Q: A tryptophan sits in a loop at the site on this target, a PPOX class probable F420-dependent enzyme from Actinomycetes. The binder is a nanobody.

The target sequence is: MTALPEAARALVDAPEFAVLATGERHQCVMWVGRDGDELFMVTKDFRRQARDVAADPRVSVVLYARDKPQHYARIEGVARLESEGATALMDRLALAYTGAPHVVADPAQETSRVVLRITPDKVAVYGSPR

The starting nanobody is: QVQLQESGGGLVQAGGSLRLSCAASGSSISTFDVGWYRQAPGKLRELVAAIDDTGYTGYADSVKGRFTISRDNAKNTVYLQMNSLKAEDTAVYYCNAWVILGYGLYDYWGQGTQVTVSS

Modelled complex:
């Protein structure tokens, strides 16, 4: 595992939107969070990014500062799918991005959520935050 | 706000076919991922089929080759064609439409439609 530089942590914590690359050429915009220097995302098990990670765990993540897009991080690593804890992590992401937790009316309807947990092994930061 | 309405369920003999519809109103779901889930009494809900905004599809192993999911964005509707039905397919079928757009999370469920397959 590669430690995230402080500039990369700041982009995640802002929070900025992440572009996740999976498989050969699939890319999507995701909410992203972190526990220490490990990234997490929450998606549904039928989404292309979850299927791609199951087939090939190599991923790339790009985050850029919305008001200074020349300042960005590229994070490469290995993703794994976790079924436990997805609702709690979705609540954390919803709070960070929308200001309110994710409200679940029927917990059985959450059974398709999965965590993409990403361990960085290469990190590059470009530009200056200032 | 999106409302989802499932229809097309009912009683059918084994080997028969049904077509379920998930009609959306309020707003377009053309950019949403849509999944069909089913839940039999006493069991956890399981994903049956899903289609993303680009038309890519996925199926549970238990329904591959028998079920086909499709979307018609002009009608704001997603379909599940169920062929060669088995008793094991008996369940309430739910439609789910989901997307994250910017700072918004949109996650909608229908009320479900009963499918009962008699032997």
């Amino acid at each position: 595992m590669t430690a995230l530089p402080e500039a990369a942590r700041a982009l995640v914590d802002a929070p900025e939107f992440a572009v996740l690359a999976t498989g050969e050429r699939h890319q999507c915009v995701m909410w992203v969070g972190r526990d220490g220097d490990e990234l997490f995302m929450v998606t549904k098990d039928f989404r292309r990014q979850a299927r791609d990670v199951a087939a090939d765990p190599r991923v790339s993540v790009v985050l850029y500062a919305r008001d200074k897009p020349q300042h960005y991080a590229r994070i490469e690593g290995v993703a794994r799918l976790e079924s436990e804890g997805a609702t709690a992590l979705m609540d954390r992401l919803a709070l960070a991005y929308t200001g309110a937790p994710h409200v679940v009316a029927d917990p059985a309807q959450e059974t398709s959520r999965v965590v993409l947990r990403i361990t960085p092994d290469k990190v590059a930061v470009y530009g200056s935050p200032r | 706000q999106v409302q989802l309405q499932e229809s097309g369920g009912g009683l059918v003999q084994a080997g028969g076919s049904l077509r379920l519809s998930c009609a959306a109103s309020g707003s377009s779901i053309s950019t949403f991922d849509v999944g069909w889930y089913r839940q039999a009494p006493g069991k956890l809900r399981e994903l049956v089929a899903a289609i993303d905004d680009t038309g890519y599809t996925g199926y549970a192993d238990s329904v591959k080759g028998r079920f086909t999911i499709s979307r018609d964005n002009a009608k704001n509707t997603v379909y599940l064609q169920m062929n060669s039905l088995k008793a094991e397919d008996t369940a309430v079928y739910y439609c789910n439409a989901w997307v994250i757009l910017g700072y918004g999370l949109y996650d909608y469920w229908g009320q479900g439609t009963q499918v009962t397959v008699s032997s």

How do they meet?

A: All structures and outcomes here are computed, and none has been confirmed by experiment. Numbering runs sequentially along each chain, without an antibody scheme. The binder's CDR3 loop lies against that tryptophan, target W31, while CDR1, CDR2 and part of the framework gather around target F46, R47 and R48. Each variant is compared with the reference, the best design so far.

Q: What does L105I do in the binder's CDR3?

A: It is strongly favored by the calculation and becomes the reference. Leucine rests against target W31 and M90; isoleucine keeps both and reaches H102. The pose also shifts: binder D33 gains a salt bridge to target K44, binder Y37 moves from target F46 and S112 to A108 and Q109, and binder L47 leaves F46. Isoleucine branches closer to the backbone, and the benefit may come as much from this reseating as from the local fit.

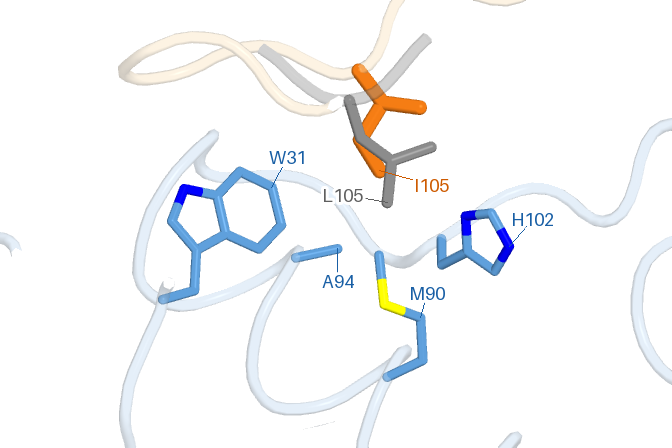
Binder swap L105I beside target W31, M90 and H102, with the old side chain gray, the new one orange and target residues blue. Here and below, any dashes link polar atoms that lie close in one sampled model; the text goes by what most predictions agree on, which may be fewer bonds.

Q: And Y56S, in CDR2?

A: This swap is computed to be favorable and is carried forward. Tyrosine leans on target R48 and R51. Serine retains R48 and hydrogen bonds to the backbone of target F46, suggesting that a short hydroxyl side chain suits this loop better than a large ring.

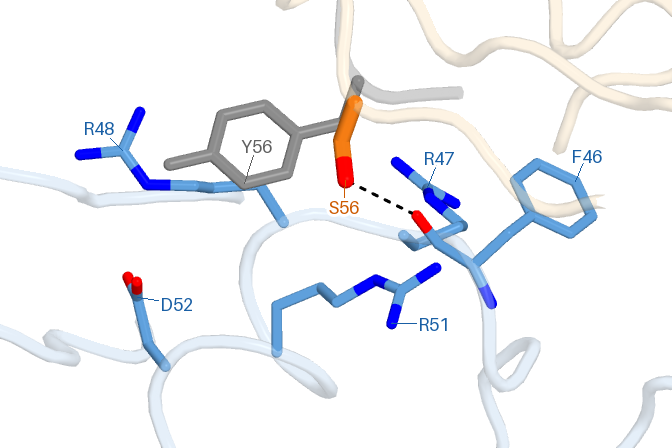
Y56S with target F46, R47, R48 and R51.

Q: What about F32Y in CDR1, with W98E and D107N in CDR3?

A: The calculation favors the variant, and all three swaps enter the reference. Binder W98 lies against target K44 and M90, whereas E98 forms salt bridges with K44 and R113 and a hydrogen bond to Q109. Binder D33 also settles against K44. Either residue at binder position 107 hydrogen bonds to target Q109, and neither at 32 makes a lasting contact. An acid between basic side chains is the likeliest explanation, though the swaps are not separated here.

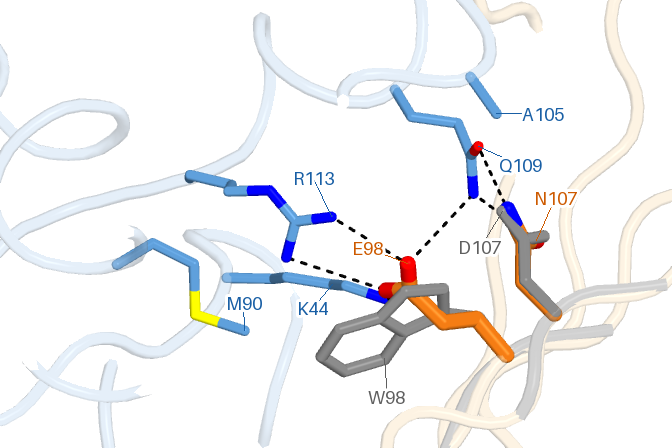
W98E and D107N with target K44, M90, Q109 and R113.

Q: How do D53I and S56T in CDR2 fare alongside I100V in CDR3?

A: They are strongly disfavored by the calculation, so the reference stands. Binder D53 grazes target R47, while I53 has no stable partner. Binder T56 touches target R48 and R51 but lacks serine's bond to the F46 backbone. The shorter V100 leaves target W31 and M90 and only brushes R47. Binder L47 regains F46, but D33 loses target K44 and E98 loses target Q109. Any of these losses could contribute.

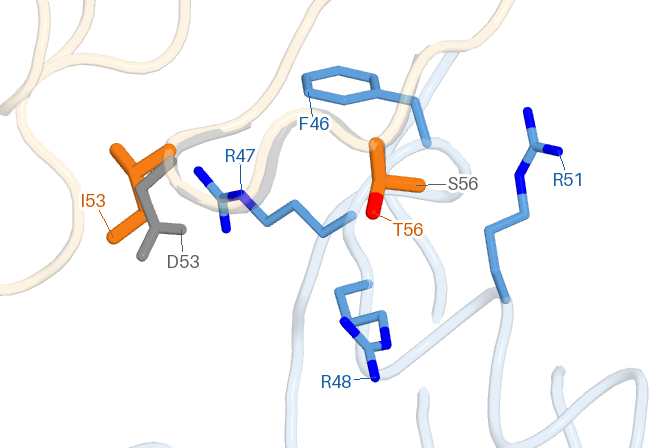
S56T and D53I with target F46, R47, R48 and R51.

Q: What of D52Q in CDR2, with I100K and G102I in CDR3?

A: The combination is computed to be highly unfavorable and is dropped. Binder Q52 preserves aspartate's contacts with target F46, R47 and the R48 backbone. Binder I102 keeps the backbone bond to target W31 and adds F17. Binder K100 stays on W31 but trades target M90 for a hydrogen bond to the V42 backbone. Meanwhile binder T54 and S56 slip off R48, and D33 fits less closely against target K44. Placing a charge by a hydrophobic patch may be costly, but that swap is not isolated.

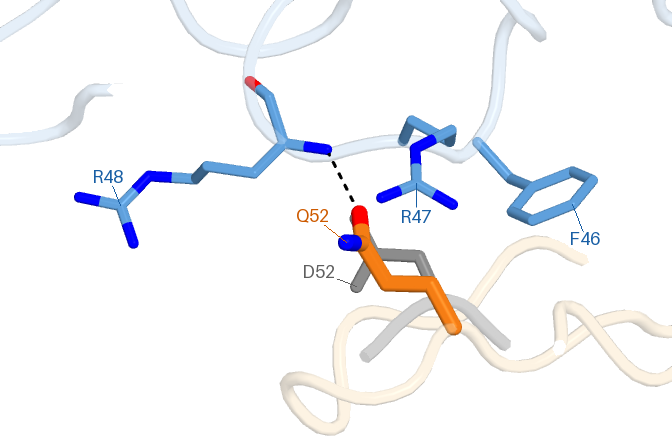
D52Q with target F46, R47 and R48.

Q: What happens with I51V, in CDR2?

A: It is computed to be neutral, and the reference keeps I51. Both side chains only skim target F46, so the missing carbon probably has little to do at the interface.

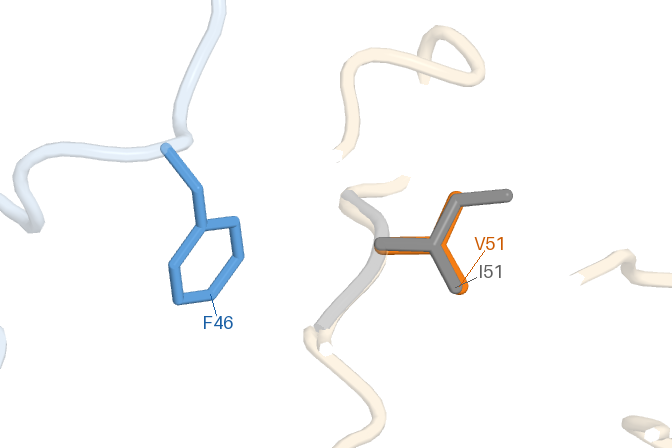
I51V beside target F46.

Q: And I51V together with G58P in CDR2 and I105V in CDR3?

A: That variant is disfavored by the calculation and set aside. Binder P58 sits against target F46 more fully than glycine, while V51 drifts from it. Binder V105 holds target W31 but loses M90. Binder Y37, S56 and T57 also lose contacts with target Q109, R48 and R51, respectively. Since I51V alone is neutral, suspicion falls on the shorter side chain at 105, proline's backbone constraint, or both.

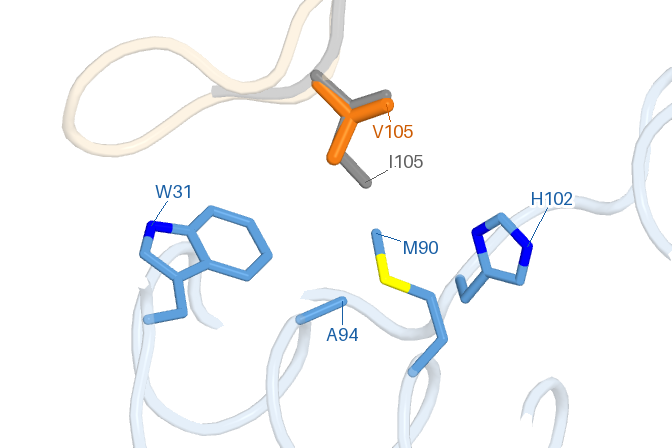
I105V with target W31, M90, A94 and H102.

Q: How does Y103R in CDR3 come out?

A: The calculation is indifferent, so tyrosine stays. Its ring contacts target F17 and Y97, and it hydrogen bonds to R66. Arginine loses F17 and brings a positive charge near R66, but remains against Y97 and bonds to its backbone. The gain and losses may cancel.

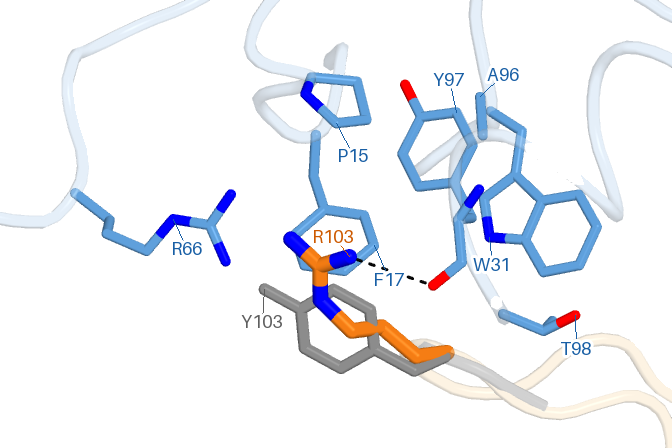
Y103R with target F17, W31, R66 and Y97.

Q: What about the neighboring swap, G102M?

A: It makes no appreciable computed difference and is not kept. The bond to target W31 comes from the binder's backbone, so it survives. Methionine adds contact with target F17, perhaps offset by binder Y103 coming away from target Y97.

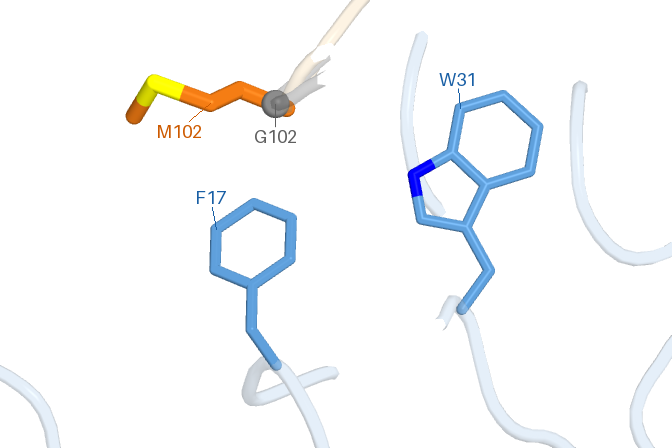
G102M with target F17 and W31.

Q: And T57S, in CDR2?

A: It is neither favored nor disfavored, leaving the reference unchanged. Threonine makes a backbone hydrogen bond to target R51, while serine merely grazes F46 and R51. Binder E98 also loses its bond to target Q109. The contacts do not explain why these losses are tolerated.

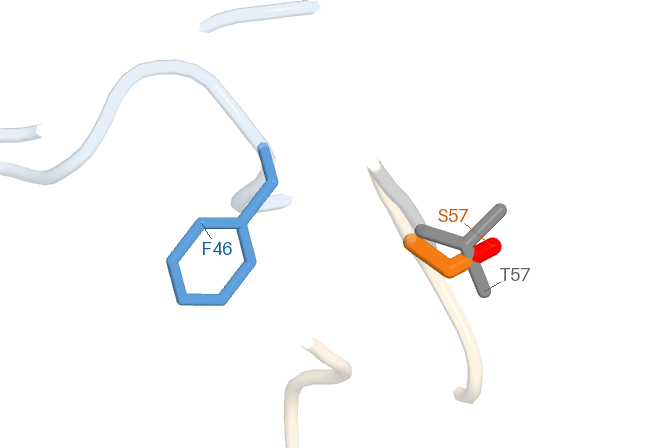
T57S beside target F46.

Q: What does N96D do, at the base of CDR3?

A: It is computed to be level with the reference, which retains N96. Amide and acid both hydrogen bond to target Q109, and the added charge finds no salt bridge.

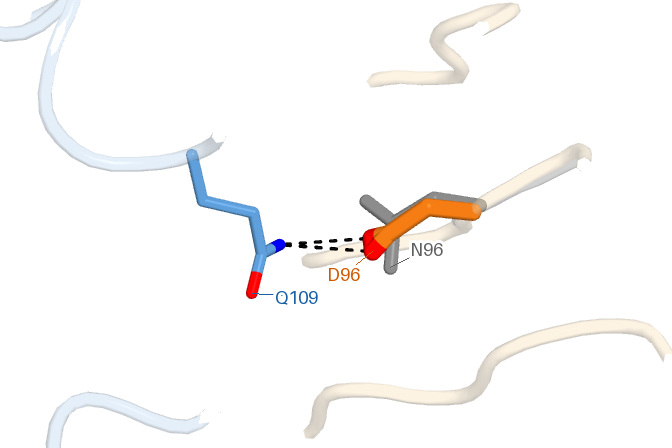
N96D beside target Q109.

Q: How about an acid in CDR2, with T57D?

A: The calculation shows no preference, and T57 remains. Aspartate preserves the backbone bond to target R51, although binder R45 loses touch with target A108. Together with the serine result, this suggests some freedom at binder position 57.

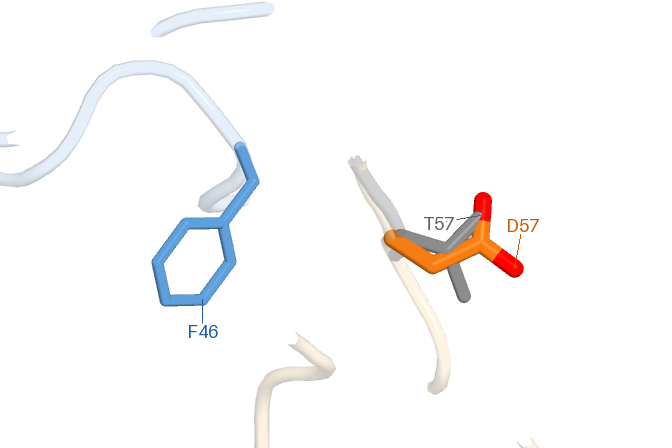
T57D beside target F46.

Q: What follows from G104R, in CDR3?

A: The computed result is essentially unchanged, so glycine stays. Both residues make only glancing contact with target W31 and T98. There seems to be room for arginine, but little for it to engage.

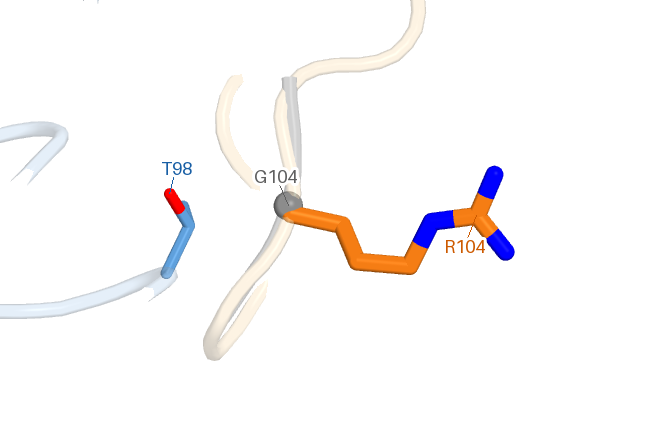
G104R beside target T98.

Q: And G104R combined with T31G in CDR1 and I105L in CDR3?

A: The variant is computed to be neutral and is not adopted. Binder position 31 has no steady partner either way, and 104 remains peripheral. Binder L105 loses target W31 and scarcely reaches M90, while binder I100 loses M90 and R45 loses target A108. The contacts do not account for this tolerance. Given the large earlier effect of L105I, isoleucine's advantage may depend on the surrounding sequence.

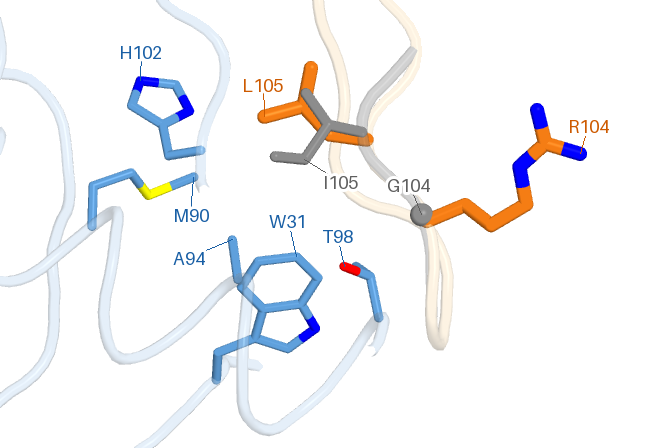
I105L and G104R with target W31, M90, T98 and H102.

Q: What is the effect of Y103L, in CDR3?

A: The calculation finds it about equal, and the reference holds. Leucine still covers target F17 and Y97 but cannot hydrogen bond to R66, and binder E98 loses its bond to target Q109. As with arginine here, tyrosine's bond to R66 appears dispensable.

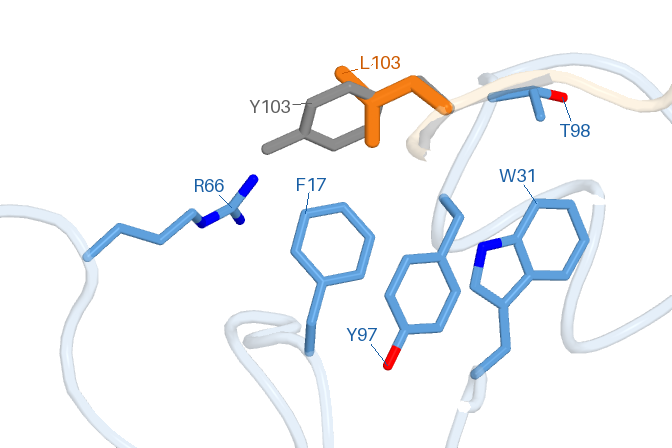
Y103L with target F17, R66 and Y97.

Q: And E98R, also in CDR3?

A: It is strongly disfavored by the calculation, so E98 stays. Glutamate's salt bridges to target K44 and R113 give way to a positive charge beside both, and the bond to Q109 disappears. Binder D33 loosens against K44, and I105 loses target M90. Because this is a single swap, the cost traces to position 98, most plausibly through repulsion replacing attraction.

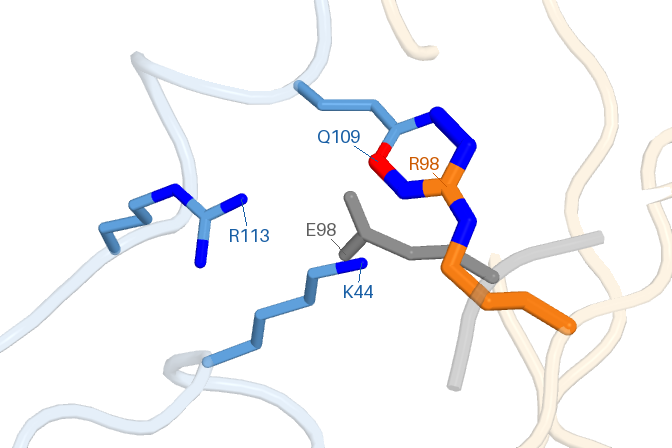
E98R with target K44, Q109 and R113.

Q: Which design is best overall?

A: The one carrying F32Y, Y56S, W98E, L105I and D107N. It is strongly favored over the start, and its interface is predicted with confidence.

Its sequence is: QVQLQESGGGLVQAGGSLRLSCAASGSSISTYDVGWYRQAPGKLRELVAAIDDTGSTGYADSVKGRFTISRDNAKNTVYLQMNSLKAEDTAVYYCNAEVILGYGIYNYWGQGTQVTVSS

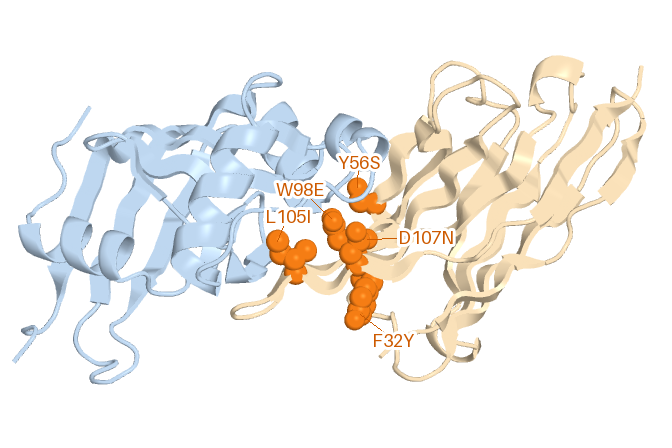
The final complex, with the target pale blue, the binder pale orange and side chains that differ from the start as orange spheres.

Q: So what does this target want from a binder?

A: The predictions favor acids facing its basic residues: binder E98 by target K44 and R113, and binder D33 by K44 and R47. They favor hydrophobic side chains long enough to cover target W31 and M90, as binder I100 and I105 do. Along the target's F46 to R48 stretch, they favor small, polar binder S56, which bonds to the backbone, as binder D52 also does.

Binder positions 51, 57, 96, 102, 103 and 104 tolerate the single swaps tried, without gain. The clearest thing to avoid is a positive charge at 98. Shortening 100 or 105, or putting lysine at 100, also looks unfavorable for predicted binding, though that evidence comes only from combined swaps.